Side-chain changes in a minibinder against a Planctopirus helix-turn-helix protein

The target was a helix-turn-helix domain protein from Planctopirus limnophila, possibly one domain of a longer chain, and the binder was a helical protein of 70 residues.

Target sequence: MKPNELPEVFSRNLKAARQRAGMSQRKLAEITGCSFASVCRWETGRESPNLTTIVKLAEGLQVPPEALLTNFGFEMLQPISA

Starting binder sequence: SERQRRNNRQLLELLRAAREFARLGPDREGVKAYVRQLFEDDPELYAGVDEEEFTELMLAIVRRIRAAAA

The site combined a hydrophobic surface, including target Leu6, Leu51, Ile54, Val55 and Leu69, with more polar neighbors such as Glu47, Asn50 and Glu66. The binder's first helix lay against the target's N-terminal residues and the stretch around Asn50, while its third helix ran from target Leu51 toward Phe72. All structures and binding outcomes here were predictions, with no experimental measurement behind them. Each mutant was compared with the parent sequence, meaning the best binder up to that point.

Carrying Ile65Gln, the binder was predicted to be about equal in affinity to the parent sequence. Ile65, in the third helix, had rested against target Phe72, and glutamine did the same, although binder Arg64 lost touch with target Ala67 and Phe72. This edge of the interface appeared to accept a polar side chain. Ile65 was retained.

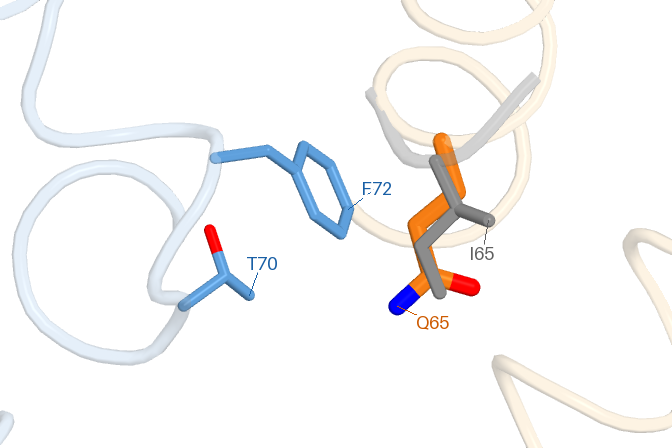
Ile65Gln is shown near target Thr70 and Phe72, with the old side chain gray, the new one orange and target residues blue, as in all the close-ups. Only one of the repeated predictions is pictured each time, with dashes for its possible hydrogen bonds; the description keeps to bonds found in a majority of the models.

With Ile65Val, affinity was expected to hold steady. Valine, one carbon smaller, no longer made consistent contact with target Phe72, suggesting that this contact had contributed little. The parent sequence stayed as it was.

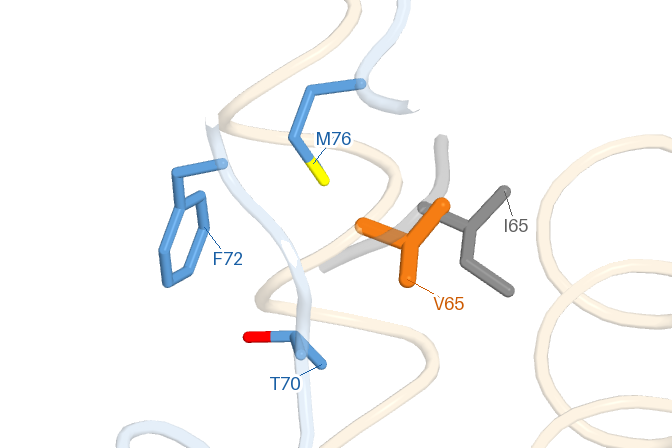
Ile65Val is shown with target Thr70, Phe72 and Met76.

Following Arg19Ile, Ala60Asn and Ile61Asn together, predicted affinity decreased sharply, and the binder could not be placed reliably on the target. Arg19, in the first helix, had only grazed target Met1, while Ala60 and Ile61 in the third had lain against target Glu66. Asparagine is polar and a relatively poor helix former, so two in succession may have unsettled that helix, but no single substitution could be blamed. All were discarded.

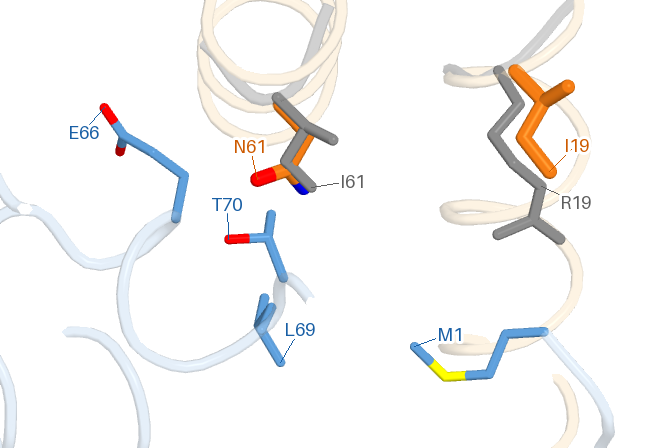
Ile61Asn and Arg19Ile are overlaid on the parent's pose, with target Met1, Glu66, Leu69 and Thr70.

Leu12Ile, Leu14Val and Leu57His together were predicted to impair binding, leaving no dependable model of the complex. Binder Leu12 had met target Pro3 and Leu6, Leu14 had brushed target Leu51 and Leu69, and Leu57 had sat against target Pro65, Glu66 and Leu69. A polar ring seemed a poor match for that last, largely hydrophobic spot, though the other changes may have contributed. None was kept.

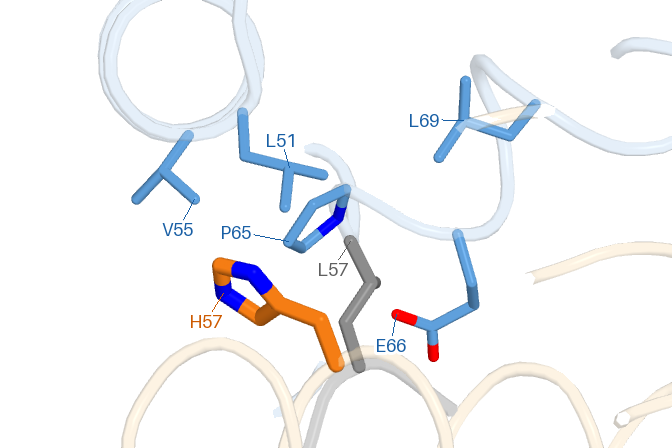
Leu57His is overlaid on the parent's pose, with target Leu51, Val55, Pro65, Glu66 and Leu69.

Modelled engagement of the target by the Leu11Gln, Leu14Ile and Leu57Thr mutant waned greatly, and its position became uncertain. Binder Leu11 had nestled among target Leu6, Leu51 and Ile54. With Leu57 also replaced, both contacting helices exchanged a central leucine for a polar residue, which plausibly made burial against the target less favorable. The part played by Leu14Ile could not be separated, and the set was dropped.

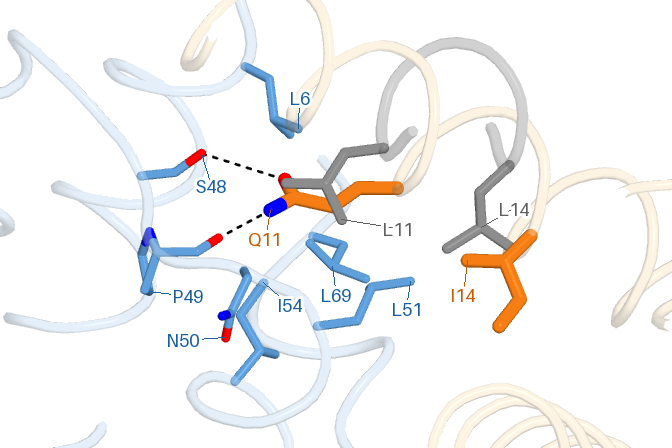
Leu11Gln and Leu14Ile are shown with target Leu6, Asn50, Leu51, Ile54 and Leu69.

Carrying Leu15Ile, the binder was predicted to bind about as well as the parent sequence. In the first helix, isoleucine preserved leucine's contact with target Met1 and also reached target Leu69, while binder Ile65 slipped off target Phe72. Reshaping this hydrophobic side chain at constant size brought no evident net gain, so Leu15 stayed.

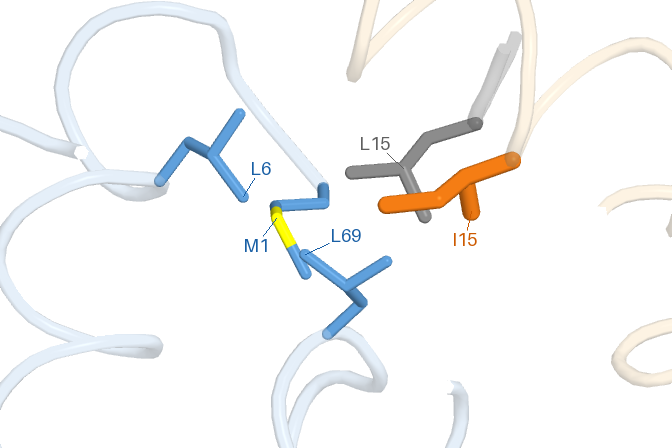
Leu15Ile is shown with target Met1, Leu6 and Leu69.

With Ile65Pro, affinity was expected to fall steeply, and no trustworthy bound arrangement emerged. Since valine had given up the contact with target Phe72 harmlessly, the likelier cause was the backbone. Proline lacks the amide hydrogen needed for helical hydrogen bonding and could have distorted the end of the third helix. It was rejected.

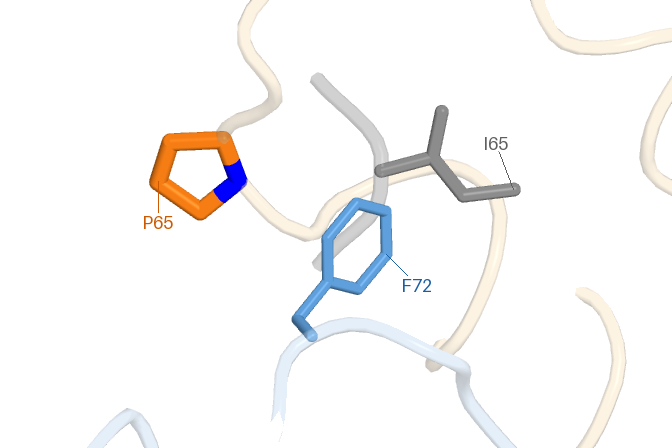
Ile65Pro is overlaid on the parent's pose beside target Phe72.

Following Leu57Tyr, predicted affinity decreased greatly, with no reliable placement of the binder. Here position 57 was changed alone. Leucine had fitted against target Pro65, Glu66 and Leu69, where tyrosine's long, rigid ring and hydroxyl group may have found no room. Together with the mutants containing histidine and threonine, this suggested a need for a moderately sized aliphatic side chain. Leu57 remained.

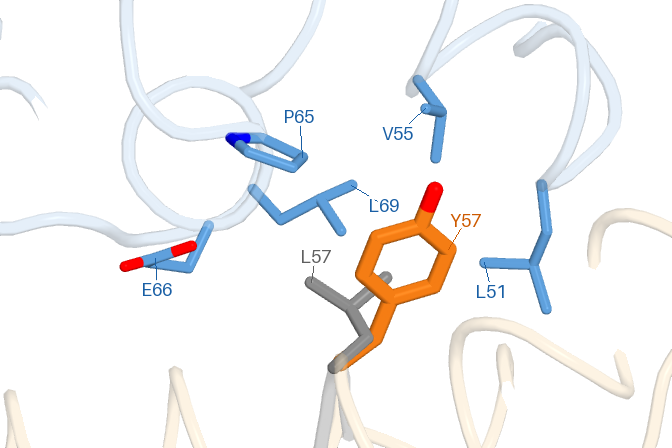
Leu57Tyr is overlaid on the parent's pose, with target Leu51, Val55, Pro65, Glu66 and Leu69.

Glu53Leu was predicted to improve binding. Glutamate, in the third helix, had lain against target Val55, placing a charge beside a side chain that could not compensate for it. Leucine kept that contact and added target Leu51, apparently extending the hydrophobic interface. This mutant became the parent sequence.

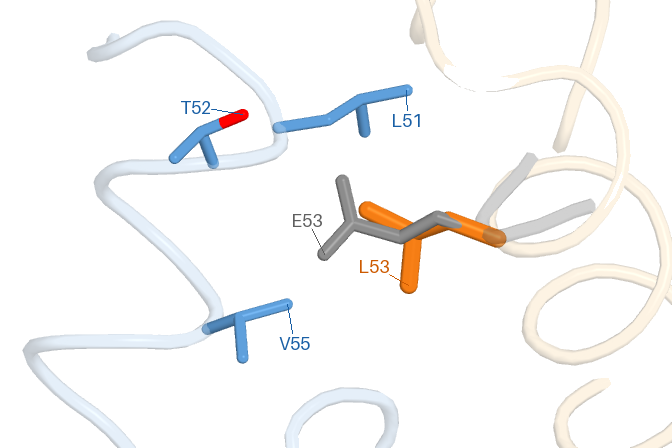
Glu53Leu is shown with target Leu51, Thr52 and Val55.

Modelled engagement by the Phe21Trp mutant persisted essentially unchanged. Neither aromatic residue, in the binder's first helix, made lasting contact with the target. A hydrogen bond appeared elsewhere, between binder Arg64 and target Thr70, without any evident benefit. Phe21 was retained.

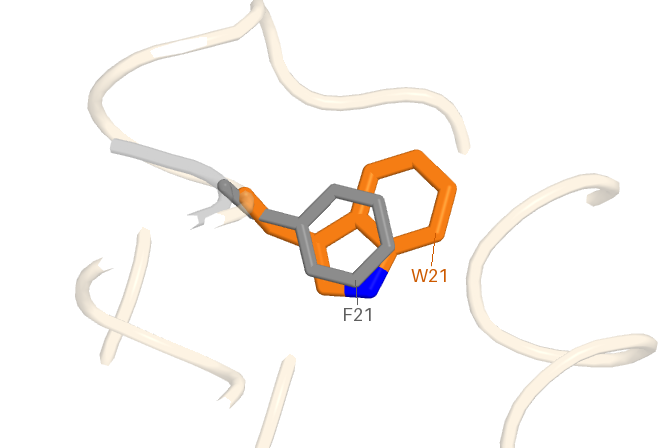
Phe21Trp is shown with no target residue close enough to be drawn.

Carrying Asn8Thr, the binder was predicted to be neither stronger nor weaker than the parent sequence. Asn8, in the first helix, had lightly touched target Leu6, Pro7 and Ser48. Threonine made similarly glancing contacts with target Pro3, Leu6 and Ser48, and binder Asn7 gained target Pro49. Either small polar residue seemed adequate, and the substitution was not adopted.

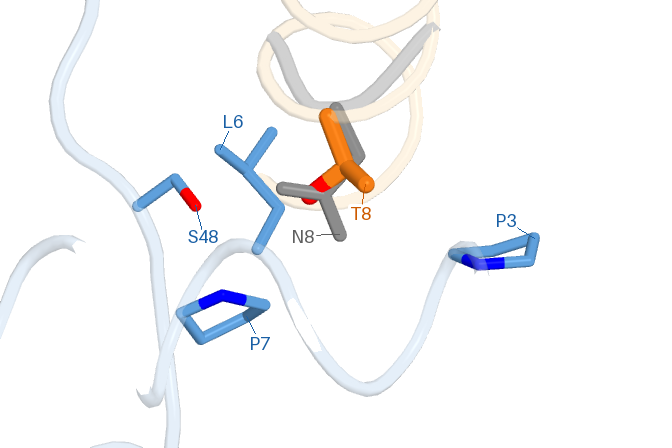
Asn8Thr is shown with target Pro3, Leu6, Pro7 and Ser48.

With Arg19Gln, Val49Tyr and Leu53Ile combined, affinity was expected to fall a long way. Gln19 lacked arginine's faint contacts with target Met1 and Asn71. In a binder loop, Val49 had skimmed target Leu51, whereas tyrosine leaned on target Thr52. Ile53 lost leucine's hold on target Leu51 and Val55. Elsewhere, binder Leu14 gained target Leu51 and binder Leu15 left target Met1. The loss at position 53 was a plausible cause, but the bulky tyrosine could also have displaced the binder. The parent sequence stood.

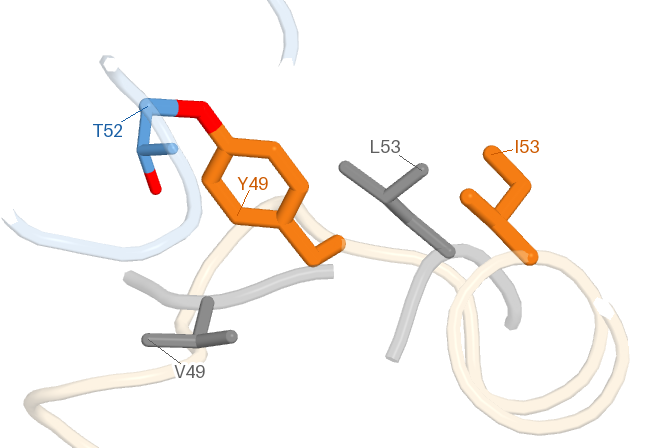
Val49Tyr and Leu53Ile are shown near target Thr52, with the old binder overlaid on the new pose.

Following Leu53Gly, predicted affinity decreased. Without a side chain, position 53 no longer reached target Leu51 or Val55, and glycine's flexibility may also have weakened the helix. This single change supported the inference that covering those hydrophobic residues mattered. Leu53 was kept.

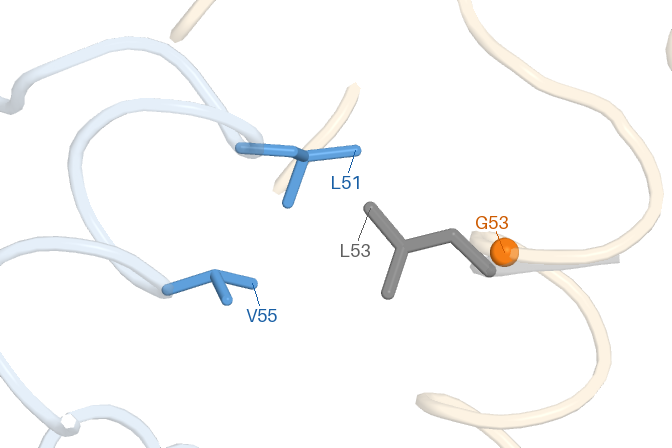
Leu53Gly is shown with target Leu51 and Val55.

Gln4Ser, Leu12Thr and Gly48Asp together were predicted to improve binding. Near the start of the first helix, Ser4 kept glutamine's contact with target Glu47 and added a hydrogen bond to the backbone of target Ser48. Thr12 stayed against target Pro3 but gave up target Leu6, and loop position 48 of the binder remained out of contact. Binder Asn7 also settled against target Ser48 and Pro49, and binder Asn8 formed a hydrogen bond to the backbone of target Pro3. Smaller side chains may have let the helix approach these backbone groups, although no substitution could be credited individually. All three entered the parent sequence.

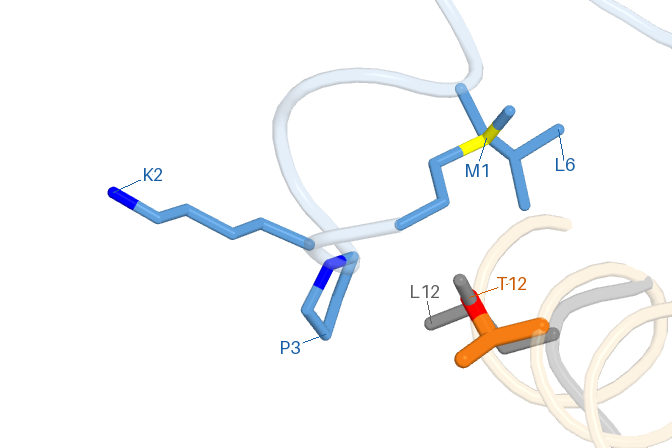
Leu12Thr is shown with target Met1, Lys2, Pro3 and Leu6.

Modelled engagement by the Asn8Tyr mutant waned. Tyrosine still touched target Pro7 but lacked asparagine's hydrogen bond to the backbone of target Pro3. Binder Thr12 lost target Pro3, and target Leu69 exchanged its contact with binder Leu11 for one with binder Ile61. The large ring may have pushed the first helix out of its close fit. Asn8 stayed.

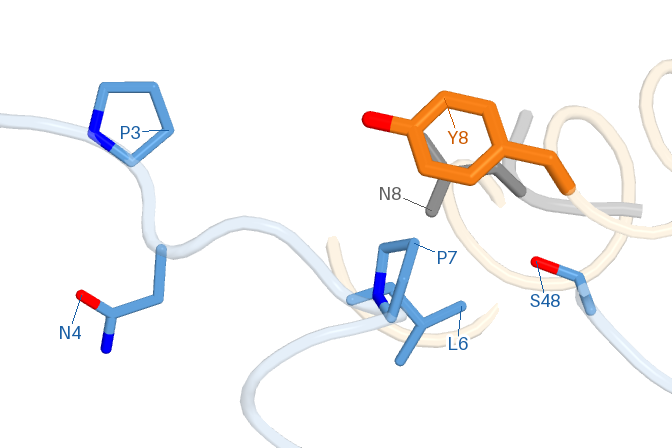
Asn8Tyr is shown with target Pro3, Asn4, Leu6, Pro7 and Ser48.

Carrying Leu15Val, the binder was predicted to be stronger than the parent sequence. Leucine had by then touched target Met1 and Leu6, and valine kept only Leu6. Target Leu69 again passed from binder Leu11 to Ile61, and the hydrogen bond from binder Asn8 to target Pro3 disappeared, so losing that bond was not necessarily costly. These contacts did not explain the gain. Reduced crowding was one possibility, consistent with the earlier neutral result for isoleucine, which is as large as leucine. Val15 was carried forward.

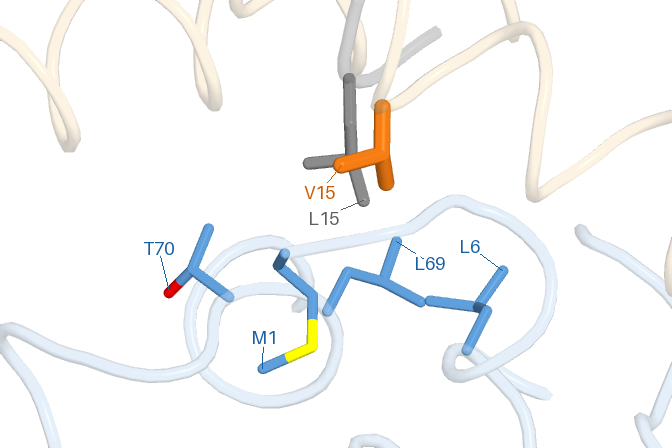
Leu15Val is shown with target Met1, Leu6, Leu69 and Thr70.

With Asn8Thr, Val31Ile and Ile65Thr combined, affinity was expected to hold steady. Thr8 remained against target Pro7 and added a hydrogen bond to target Ser48. Position 31, in the second helix, stayed clear of the target, and Thr65 lost isoleucine's slight touch on target Phe72. Binder Leu57 gained target Glu66 and Leu69, while binder Ile61 lost Leu69. Binder Arg64 moved toward target Pro64, giving up target Ala67 and its hydrogen bond to target Thr70. Gains and losses may have balanced, and none of the substitutions was kept.

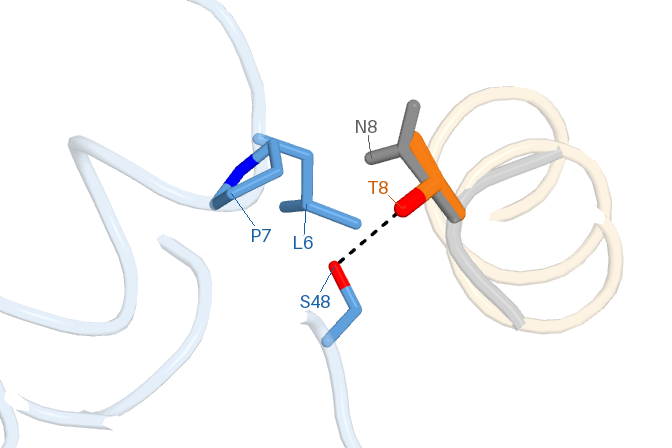
Asn8Thr, from the combined mutant, is shown with target Leu6, Pro7 and Ser48.

Following Asn8Thr alone, predicted affinity was maintained. Threonine again kept the contact with target Pro7 and formed a hydrogen bond to target Ser48, while binder Arg64 reached target Leu77. An added hydrogen bond can yield little when its partners would otherwise bond to water, which may have applied here. The parent sequence was unchanged.

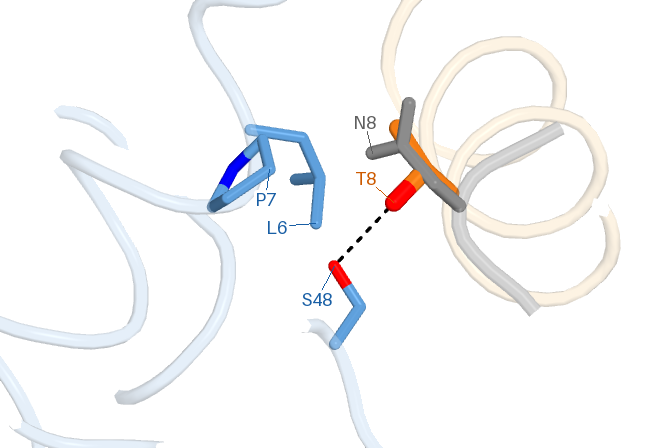
Asn8Thr, made alone, is shown with target Leu6, Pro7 and Ser48.

The best design overall therefore carried Gln4Ser, Leu12Thr, Leu15Val, Gly48Asp and Glu53Leu. It was predicted to bind far better than the starting binder, and its interface was modelled with confidence.

Final binder sequence: SERSRRNNRQLTELVRAAREFARLGPDREGVKAYVRQLFEDDPELYADVDEELFTELMLAIVRRIRAAAA

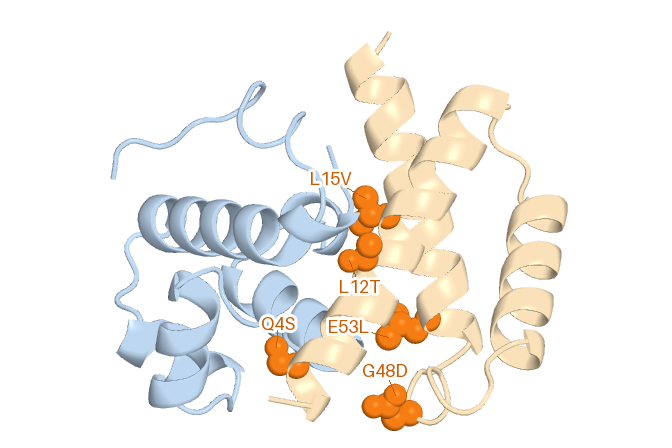
The whole final complex is shown with the target pale blue, the binder pale orange and side chains that differ from the start as orange spheres.

The predictions favored an aliphatic center for this interface. In the final model, binder Leu53 covered target Leu51 and Val55, Leu57 met target Leu51 and Pro65, and Leu11 met target Leu6 and Ile54. Binder Phe54 added contact with target Leu51, and Ile61 with target Glu66 and Leu69. Single substitutions supported leucine at 53 and 57 and the smaller valine at 15, beside target Leu6. Evidence for positions 11 and 61 came only from combined mutants, and Phe54 was never varied.

Around that center, the predictions favored compact polar residues on the binder's first helix. Ser4 and Asn7 formed hydrogen bonds to the backbone of target Ser48, Thr12 did so to that of target Pro3, and position 8 accepted asparagine or threonine. On the third helix, binder Ala60 and Arg64 lay against target Glu66, with Arg64 also bonding to target Thr70, while position 65 tolerated several side chains. The predictions disfavored tyrosine at binder positions 8 and 57, glutamate or glycine at 53, proline at 65, and combinations that put polar residues at 11, 57 or 61.